The starting design was a 76-residue minibinder modelled against a PD-(D/E)XK endonuclease-like domain-containing protein from Salinibacter. All structures were computed, and every effect on binding is a prediction drawn from them, not a measurement.

Target sequence: MNTSPNSTPERSASENSTSLLPEDFQFSQGSLQDFDDCPRRFLLRHIEGRPYPAPEAEPIRENERRKERGVRFHELLCQEHSGVPREAVRRQASGDEKLEVWWDQYVHREPVGETNRTYAEISLEGEVAGYPLIATYDLIAERPGGTFEIFDWKTARYKPDRGQLASRLQTKVYPYLLAQAGAGLTGGEPPRPEQIKMTYWFAEHPDNPETFEYSDYNAEVDEEDLQDQVGKILARTERAHFEKTEDRTHCKFCTYRSHCGRGAQAGNIEDGSSHLEETGSAQADLDDVEEIEF

Starting binder sequence: MIRFRIRYPNVPGKPDVLEGPAERVDELREKFERLKEKHPEFELSILIVEDDGKVYIILKSDSEEVLEEAIKIVES

Co-folded model of the target and the binder:
């Protein structure tokens, strides 16, 4: 039995008549994390859809360069786990020494291990509080013992500690949604929460992955927490209700920093590409590169 | 919206990646765009990797019919 909604999504029941969310709005771990980090960022990115500022400052330009390499690495792993020959994948990394090192470390370490099947760059859709909830998984691996392991590739320079990872929306949304909407992977019922685990693998720290077990209790808590968070978003009925965060550590690498007047910098250098700015905005909530640098 | 996006059905004996000569890249992209236009209610995701005179193609769709049609395009 597929997980057809027990009812048609009840937008009118979960929607405040004064909500700012578009009618066709879809949540993701990225959008929920943006709200948790900064309500104003959520407004600017996900409600108003504002484009990125030009990447004229050197720190912003370097951050875009790191995002590009991270995207390339995710593509290589997608190719590998989809069956592209390893030598062809390795040649795609040629010309970028760090990317070559990341690939070679991955192949050497084989963090995924033995599997019955892998699903690379797969998207699942479920719901929370009557809204679609979407996740794109870097990899889901079905193990011989019936466990489904979510892998997420991190290419950030610094590794967050385990407590920081545990509190990320991604660590809640990904296993939660797999348990809700993953029936296609089992051929019938979604994986039970007890069959799910999530592993973060860090290209810059390949010896120190982080694995989180899942459970029925986690799924119950995650459902309540996600519903509560969506309720807080819906309760904000005016633009002014989406306040700027007082924790300025979230502004350090925020692409809307100049929009908030928190570091508009006019340093102009010749960068060969304005396309990086225009392509980053709509993909940020589905792309998990460079979320936090310490 | 579709609650589960099936990227590749697990079909025993069928490869997850398709292969062809690199000369076909422009032809394939055009045919895939027409297929997308024919089926706007479904998603078709296409990854093309060009290497050493070959292309490797990964096709994903939330429709088995669209996926089968896309595979036929590659294999024709």
């Amino acid at each position: 039995m597929n997980t057809s909604p027990n009812s048609t999504p009840e937008r009118s029941a979960s929607e405040n008549s004064t909500s700012l969310l578009p009618e066709d709005f879809q949540f993701s771990q990225g959008s929920l994390q943006d709200f948790d980090d900064c309500p104003r960022r959520f407004l600017l990115r996900h409600i108003e859809g504002r484009p990125y500022p030009a990447p004229e400052a050197e720190p912003i330009r370097e951050n875009e360069r790191r995002k590009e390499r991270g995207v390339r690495f995710h593509e290589l792993l997608c190719q590998e786990h989809s069956g592209v020959p390893r030598e062809a994948v390795r040649r795609q990394a040629s010309g970028d020494e760090k990317l070559e090192v990341w690939w070679d470390q991955y192949v050497h370490r084989e963090p995924v291990g033995e599997t019955n099947r892998t699903y690379a760059e797969i998207s699942l859709e479920g719901e929370v509080a009557g809204y679609p909830l979407i996740a794109t998984y870097d990899l889901i691996a079905e193990r011989p013992g019936g466990t489904f392991e979510i892998f997420d590739w991190k290419t950030a320079r610094y590794k967050p500690d385990r407590g920081q990872l545990a509190s990320r929306l991604q660590t809640k949304v990904y296993p939660y949604l797999l348990a809700q909407a993953g029936a296609g992977l089992t051929g019938g019922e979604p994986p039970r929460p007890e069959q799910i685990k999530m592993t973060y693998w860090f290209a810059e720290h390949p010896d120190n992955p982080e694995t989180f077990e899942y459970s029925d209790y986690n799924a119950e808590v995650d459902e309540e927490d996600l519903q509560d968070q969506v309720g807080k978003i819906l309760a904000r009925t005016e633009r002014a209700h989406f306040e700027k965060t007082e924790d300025r550590t979230h502004c350090k690498f925020c692409t809307y920093r100049s929009h908030c007047g928190r570091g508009a910098q006019a340093g102009n250098i010749e960068d060969g590409s304005s396309h990086l700015e225009e392509t980053g905005s709509a993909q940020a909530d589905l792309d998990d590169v460079e979320e936090i640098e310490f | 919206m579709i609650r589960f996006r099936i990227r590749y059905p697990n079909v025993p004996g069928k490869p997850d990646v398709l292969e062809g000569p690199a000369e076909r890249v422009d032809e394939l992209r055009e045919k895939f765009e027409r297929l997308k236009e024919k089926h706007p209610e479904f998603e078709l995701s296409i990854l093309i990797v060009e290497d050493d005179g070959k292309v490797y193609i990964i096709l994903k769709s939330d429709s088995e019919e669209v996926l089968e049609e896309a595979i036929k395009i590659v294999e024709s």

On the binder's second strand, Val49 lay against target Gln79 and Gln92, Glu50 made a backbone hydrogen bond to Gln92, and Asp51 touched target Ala88 and formed a salt bridge with Arg91. On its third strand, Tyr56 covered target Val84 and Pro85, Ile58 met target Ser82, and Lys60 hydrogen-bonded to the target backbone at Ala120 and Glu121. Binder loops added contacts through Phe4, Tyr8 and Val17.

Once I2S, R3T, N10D and D51W were introduced, the binder was predicted to hold the target more tightly. Binder Trp51 gave up the salt bridge but spread across target Glu87, Ala88 and Arg91, where a broad indole plausibly suited the methyl group and the aliphatic stems of the charged residues. Binder Ser2 gained a hydrogen bond to target Glu127, and Asp10 turned a glancing contact with target Arg117 into a salt bridge. Thr3, like the arginine before it, only grazed target Glu125. The pose also shifted, so no single substitution could be credited. All four were carried forward.

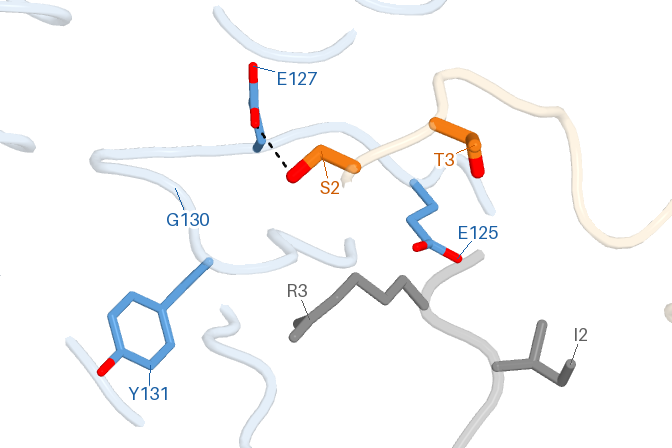
R3T and I2S near target Glu125 and Glu127, with old side chains gray, new ones orange and target residues blue. These views use one predicted model apiece and draw its polar contacts as dashes; the text follows the consensus of the predictions, so the two can differ.

Carrying F4D, R5Y, W51F and I58V, the binder was severely impaired in predicted binding relative to the best design so far. Binder Phe4 had rested on target Gly126, Glu127, Gln180 and Ala181, while Arg5 had held target Glu125 by a salt bridge and a backbone hydrogen bond. The other two substitutions shrank binder Trp51 and Ile58, the latter seated on target Gln79 and Ser82. The mutant had no reliable pose, leaving the cause unresolved.

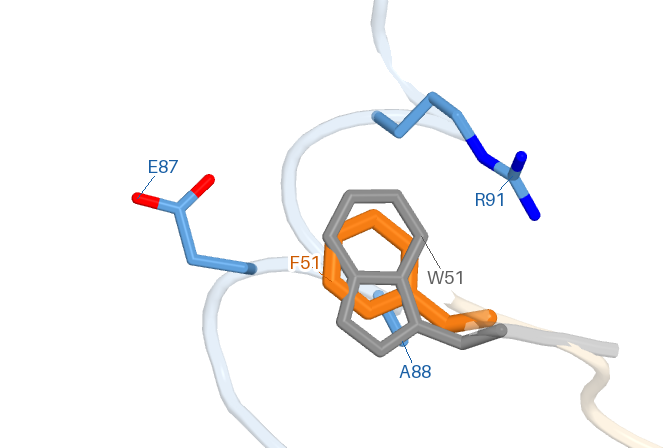
W51F beside target Glu87, Ala88 and Arg91.

The mutant with F4Y and I58A was computed to be a far worse binder than the best design so far. It could not be placed with confidence. Tyrosine added a hydroxyl to the binder's Phe4 ring, while alanine removed most of the side chain that had met target Gln79 and Ser82. Lost packing at binder position 58 was a plausible cause, although the substitutions were not separated.

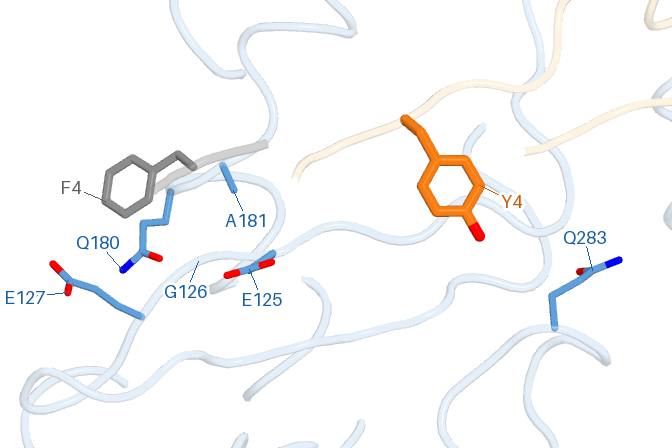
F4Y among target Gly126, Glu127, Gln180 and Ala181.

With I6V, S45A, Y56L and I58H in place, the binder was expected to bind much more loosely. Binder Ile6 had nestled among target Ile122, Leu124, Gly184 and Leu185, whereas Ser45 had no lasting contact. No dependable pose emerged. Shortening Ile6, taking the ring off target Val84 and Pro85, or putting a polar imidazole in place of binder Ile58 could each have cost nonpolar contact.

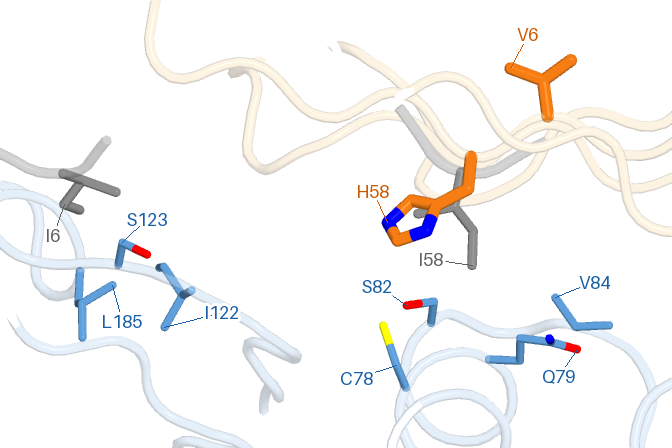
I6V and I58H with target Gln79, Ser82, Ile122 and Leu185.

Bearing R5E, D16Q, V17H and E43Q, the binder fell far below the best design so far in modelled binding. Binder Glu5 lost the arginine's bonds to target Glu125, perhaps through charge repulsion, and lay on Ser123. Gln16 lost the salt bridge to target Arg117 but hydrogen-bonded to the backbone of Ser82 and Thr118. His17 also bonded to the target's Ser82 backbone, and binder position 43 stayed out of contact. The new hydrogen bonds evidently did not compensate in a shifted pose that also broke the bond from binder Ser2 to target Glu127.

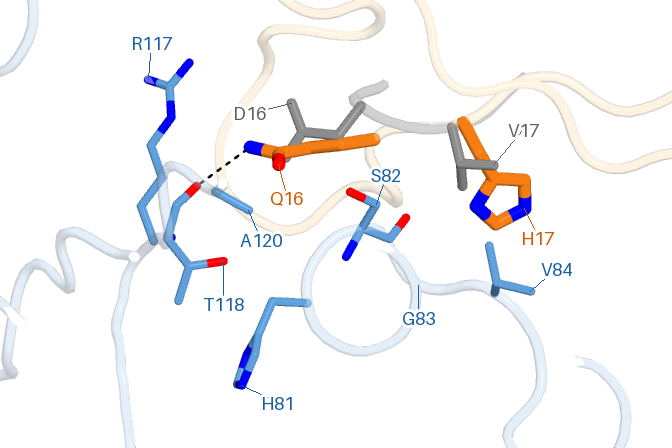
D16Q and V17H near target Ser82, Gly83, Arg117 and Thr118.

The Y56F and K60L mutant was predicted to be a much poorer binder than the best design so far. Its placement was uncertain. Phenylalanine retained the ring that had covered target Val84 and Pro85, but leucine could not replace the lysine's hydrogen bond to the backbone of target Ala120. On chemical grounds, K60L was the likelier cause.

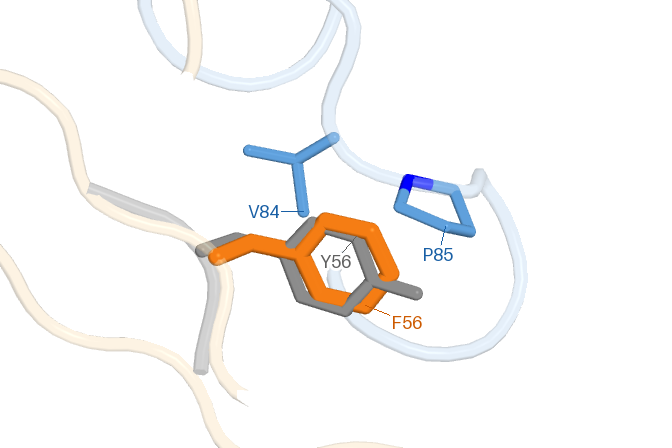
Y56F beside target Val84 and Pro85.

Once R7Y, D10E, D16E and K60Y were made, the modelled binder held the target far more weakly. Binder Tyr7 still touched target Ser123 but lacked the arginine's backbone hydrogen bond. Both binder aspartates had formed salt bridges with target Arg117, and neither glutamate kept a steady contact, so preserving charge was not enough. Binder Tyr60 lost hold of target Ala120 and Glu121, and the pose moved.

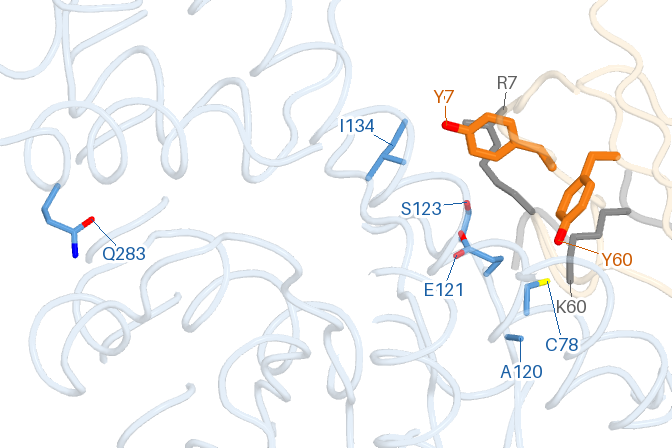
R7Y and K60Y with target Ala120, Glu121 and Ser123.

Carrying F4S, I6M, R7N and K60A, the binder was greatly weakened in computed binding against the best design so far. In a shifted pose, binder Ser4 and Asn7 only brushed the target, and Met6 kept just target Ile122 from the isoleucine's former patch. Binder Arg5 lost its bonds to target Glu125. Ala60 made no stable contact, again consistent with a need for the lysine's amino group, though the loop changes confounded that reading.

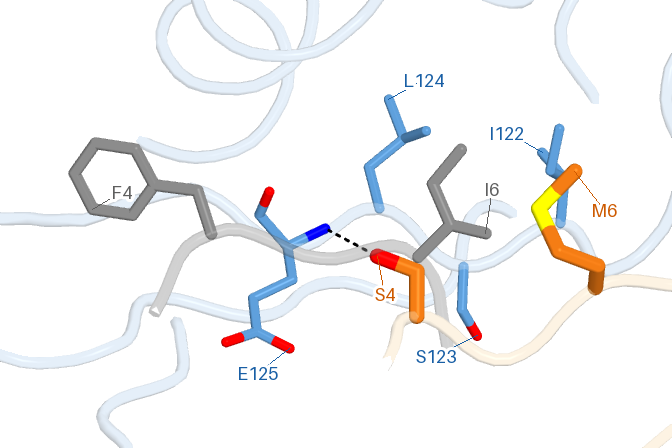
I6M and F4S near target Ile122, Ser123, Leu124 and Glu125.

The mutant with F4E and V49A was predicted to be a better binder than the best design so far. Binder Glu4 left the phenylalanine's patch and merely grazed target Glu277, while position 49 went from touching target Val84 to touching Ala88. The binder resettled, bringing Leu47 onto target Cys78 and Ile58 onto Cys78 and Val84. Binder Ser2 and Arg5 lost their bonds to target Glu127 and Glu125, which were thus dispensable in this pose. The smaller alanine may have let the strands sit closer to the target's helices, but its effect was not isolated. Both substitutions were carried forward.

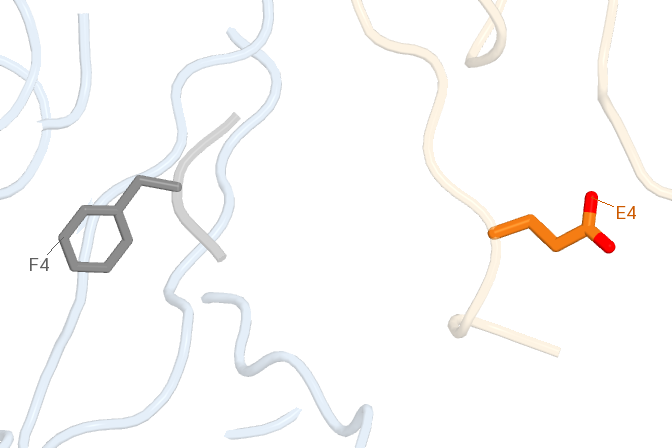
F4E, with no target residue near enough to be drawn.

After R7L, V17Y, A49K and I58T were introduced, the binder was expected to bind far more loosely than the new best design so far. No trustworthy pose was found. Binder Arg7 had leaned on target Ser123, and Val17 on target Ser82, Gly83 and Val84. Tyrosine and lysine may have crowded close-fitting sites, while threonine brought a hydroxyl to where binder Ile58 had fitted among target Cys78, Gln79, Ser82 and Val84.

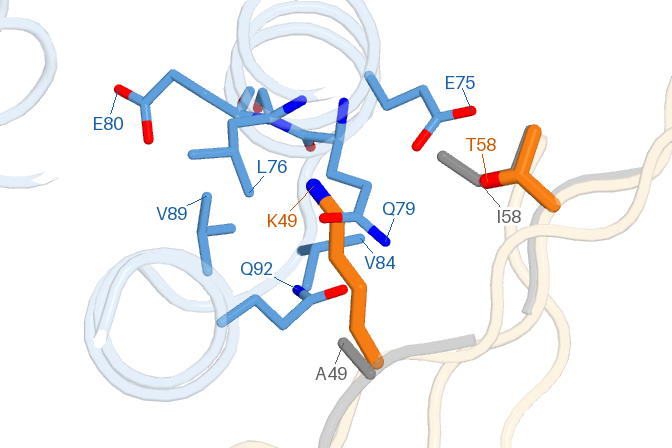
A49K and I58T among target Glu75, Gln79, Val84 and Gln92.

With S2T, I6V, R7I and A49L, the binder was heavily impaired in predicted binding relative to the best design so far. It had no well-defined placement. The three binder loop residues had made modest contacts, Ser2 with target Glu277, and Ile6 and Arg7 with target Ser123. Leucine at binder position 49 may have been too large for the space beside target Ala88 despite being nonpolar, though the loop substitutions could also have contributed.

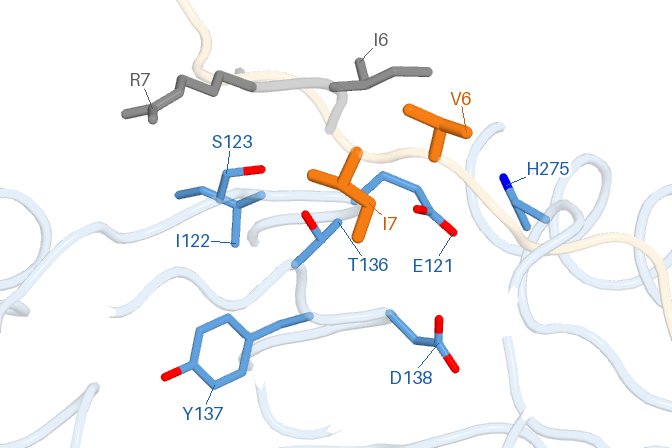
R7I and I6V near target Glu121, Ile122 and Ser123.

The M1F and Y56F mutant was computed to be about as good a binder as the best design so far. Binder position 1 had no steady contact before or after. Although the pose shifted, Phe56 covered target Val84, Pro85 and Ala88 just as tyrosine had, suggesting that the hydroxyl mattered little. That strengthened the earlier suspicion of K60L. Neither substitution was kept.

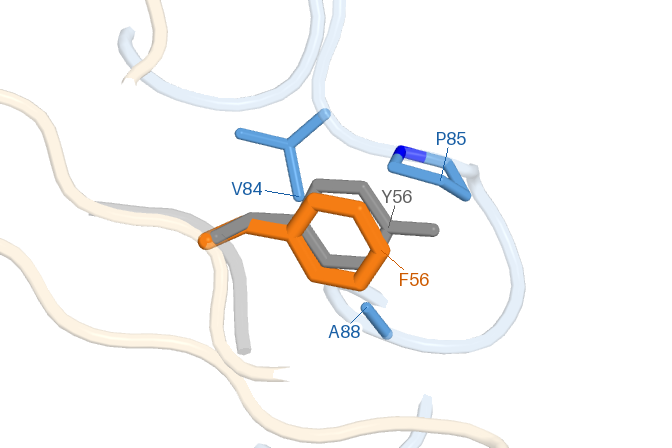
Y56F against target Val84, Pro85 and Ala88.

Once R5Y and L47A were in place, the binder was predicted to grip the target much less tightly. Binder Arg5 had only skimmed target Ile134, and Tyr5 made no lasting contact. Binder Leu47, however, had lain along target Glu75, Cys78 and Gln79, whereas alanine scarcely reached Gln79. The pose moved, and binder Ile58 also lost target Cys78. Loss of the leucine's packing against this helix seemed the likelier explanation.

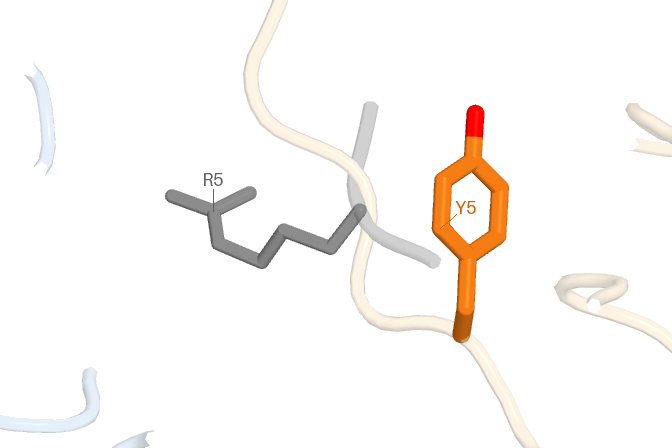
R5Y, with no target residue close enough to show.

Carrying Y8L, A49R, E50K and I58V, the binder was far weaker in modelled binding than the best design so far. It could not be positioned reliably. Binder Tyr8 had no steady contact to lose, and Glu50 had made a backbone hydrogen bond to target Arg91. Two new positive side chains near that arginine may have been repelled. Added bulk at binder position 49 and a shorter side chain at 58 were also plausible causes.

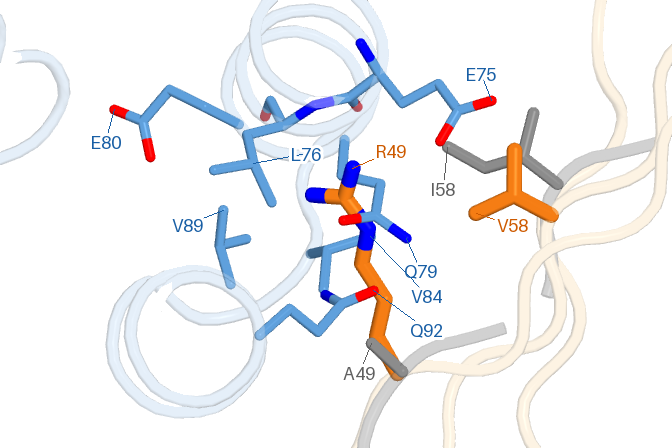
A49R and I58V among target Glu75, Gln79, Val84 and Gln92.

The S2W and K60Y mutant was expected to be a far worse binder than the best design so far. Tryptophan put a large ring where binder Ser2 had met target Glu277, and tyrosine replaced the lysine that reached target Ala120 and Glu121. Without a credible pose, neither could be singled out, but the result matched the earlier mutants lacking binder Lys60.

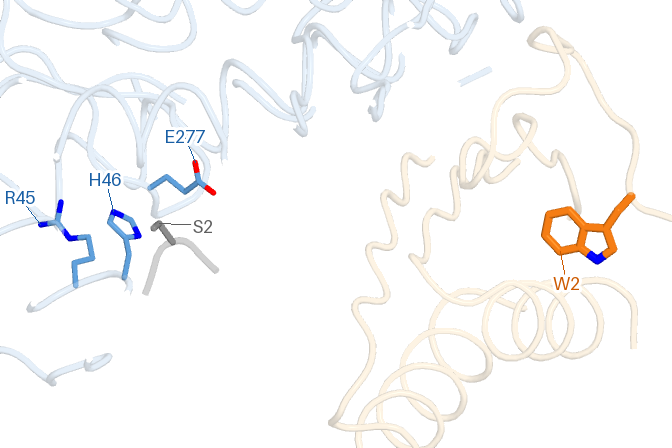
S2W near target Arg45, His46 and Glu277.

With Y8W and I58G introduced, the binder was computed to bind much more loosely. Its position on the target was unresolved. Since binder Tyr8 had no steady contact, suspicion fell on glycine, which removed the whole side chain facing target Cys78, Gln79, Ser82 and Val84. Glycine also tends to destabilize strands, so the binder's own fold may have suffered.

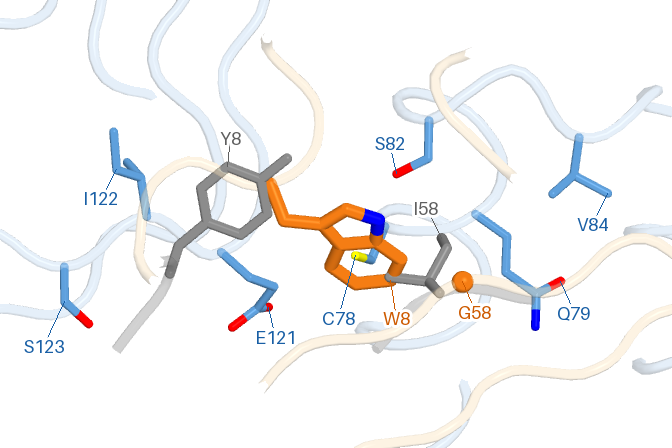
I58G and Y8W with target Cys78, Gln79, Ser82, Val84 and Ile122.

Bearing V17A and A49S, the binder was sharply impaired in predicted binding compared with the best design so far. Binder Ala17 exchanged the valine's packing on target Ser82, Gly83 and Val84 for a backbone hydrogen bond to Ser82. Binder Ser49 left target Ala88 and hydrogen-bonded to Gln79 and Gln92, and the shifted pose brought binder Asp16 against target Ser82. Polar groups must shed water to pair up, which may be why the new bonds did not repay the lost packing.

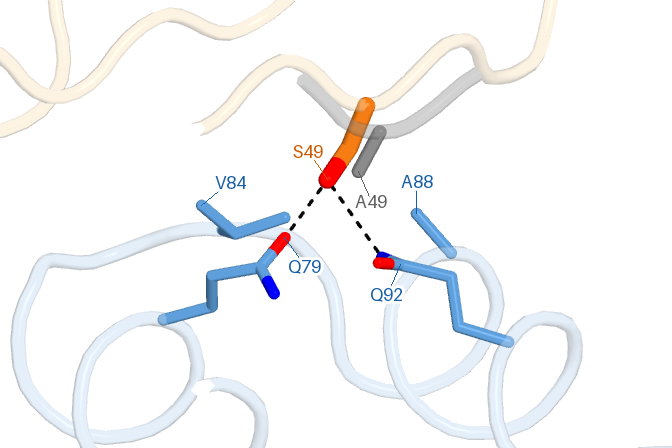
A49S among target Gln79, Val84, Ala88 and Gln92.

The best design overall came from the F4E and V49A mutant, and differed from the start by I2S, R3T, F4E, N10D, V49A and D51W. It was predicted to bind better than the starting design, with a confidently modelled interface.

Final binder sequence: MSTERIRYPDVPGKPDVLEGPAERVDELREKFERLKEKHPEFELSILIAEWDGKVYIILKSDSEEVLEEAIKIVES

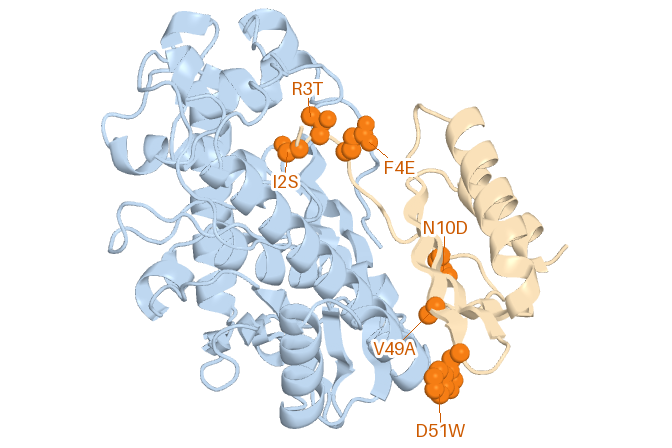
The whole final complex, with the target pale blue, the binder pale orange and side chains that differ from the start as orange spheres.

The predictions favored a binder that laid mostly nonpolar strand side chains across the target's helices and connecting loop from Glu75 to Arg91. Binder Leu47 and Ile58 supplied large aliphatic groups against target Cys78 and Gln79, and binder Val17 covered the target's Ser82 to Val84 loop. Around target Ala88, the favored set was a small alanine at binder position 49, tryptophan at 51, and an aromatic ring at 56, either tyrosine or phenylalanine. Binder Lys60 provided a long hydrogen-bond donor to the backbone of target Ala120, while contacts from the binder's N-terminal loop proved more changeable.

Because substitutions always came in groups, these preferences remained inferences. On that footing, the predictions argued against shrinking binder Leu47 or Ile58, making position 58 polar, putting a bulky or polar residue at 49, replacing Lys60, or trading close nonpolar packing for extra hydrogen bonds.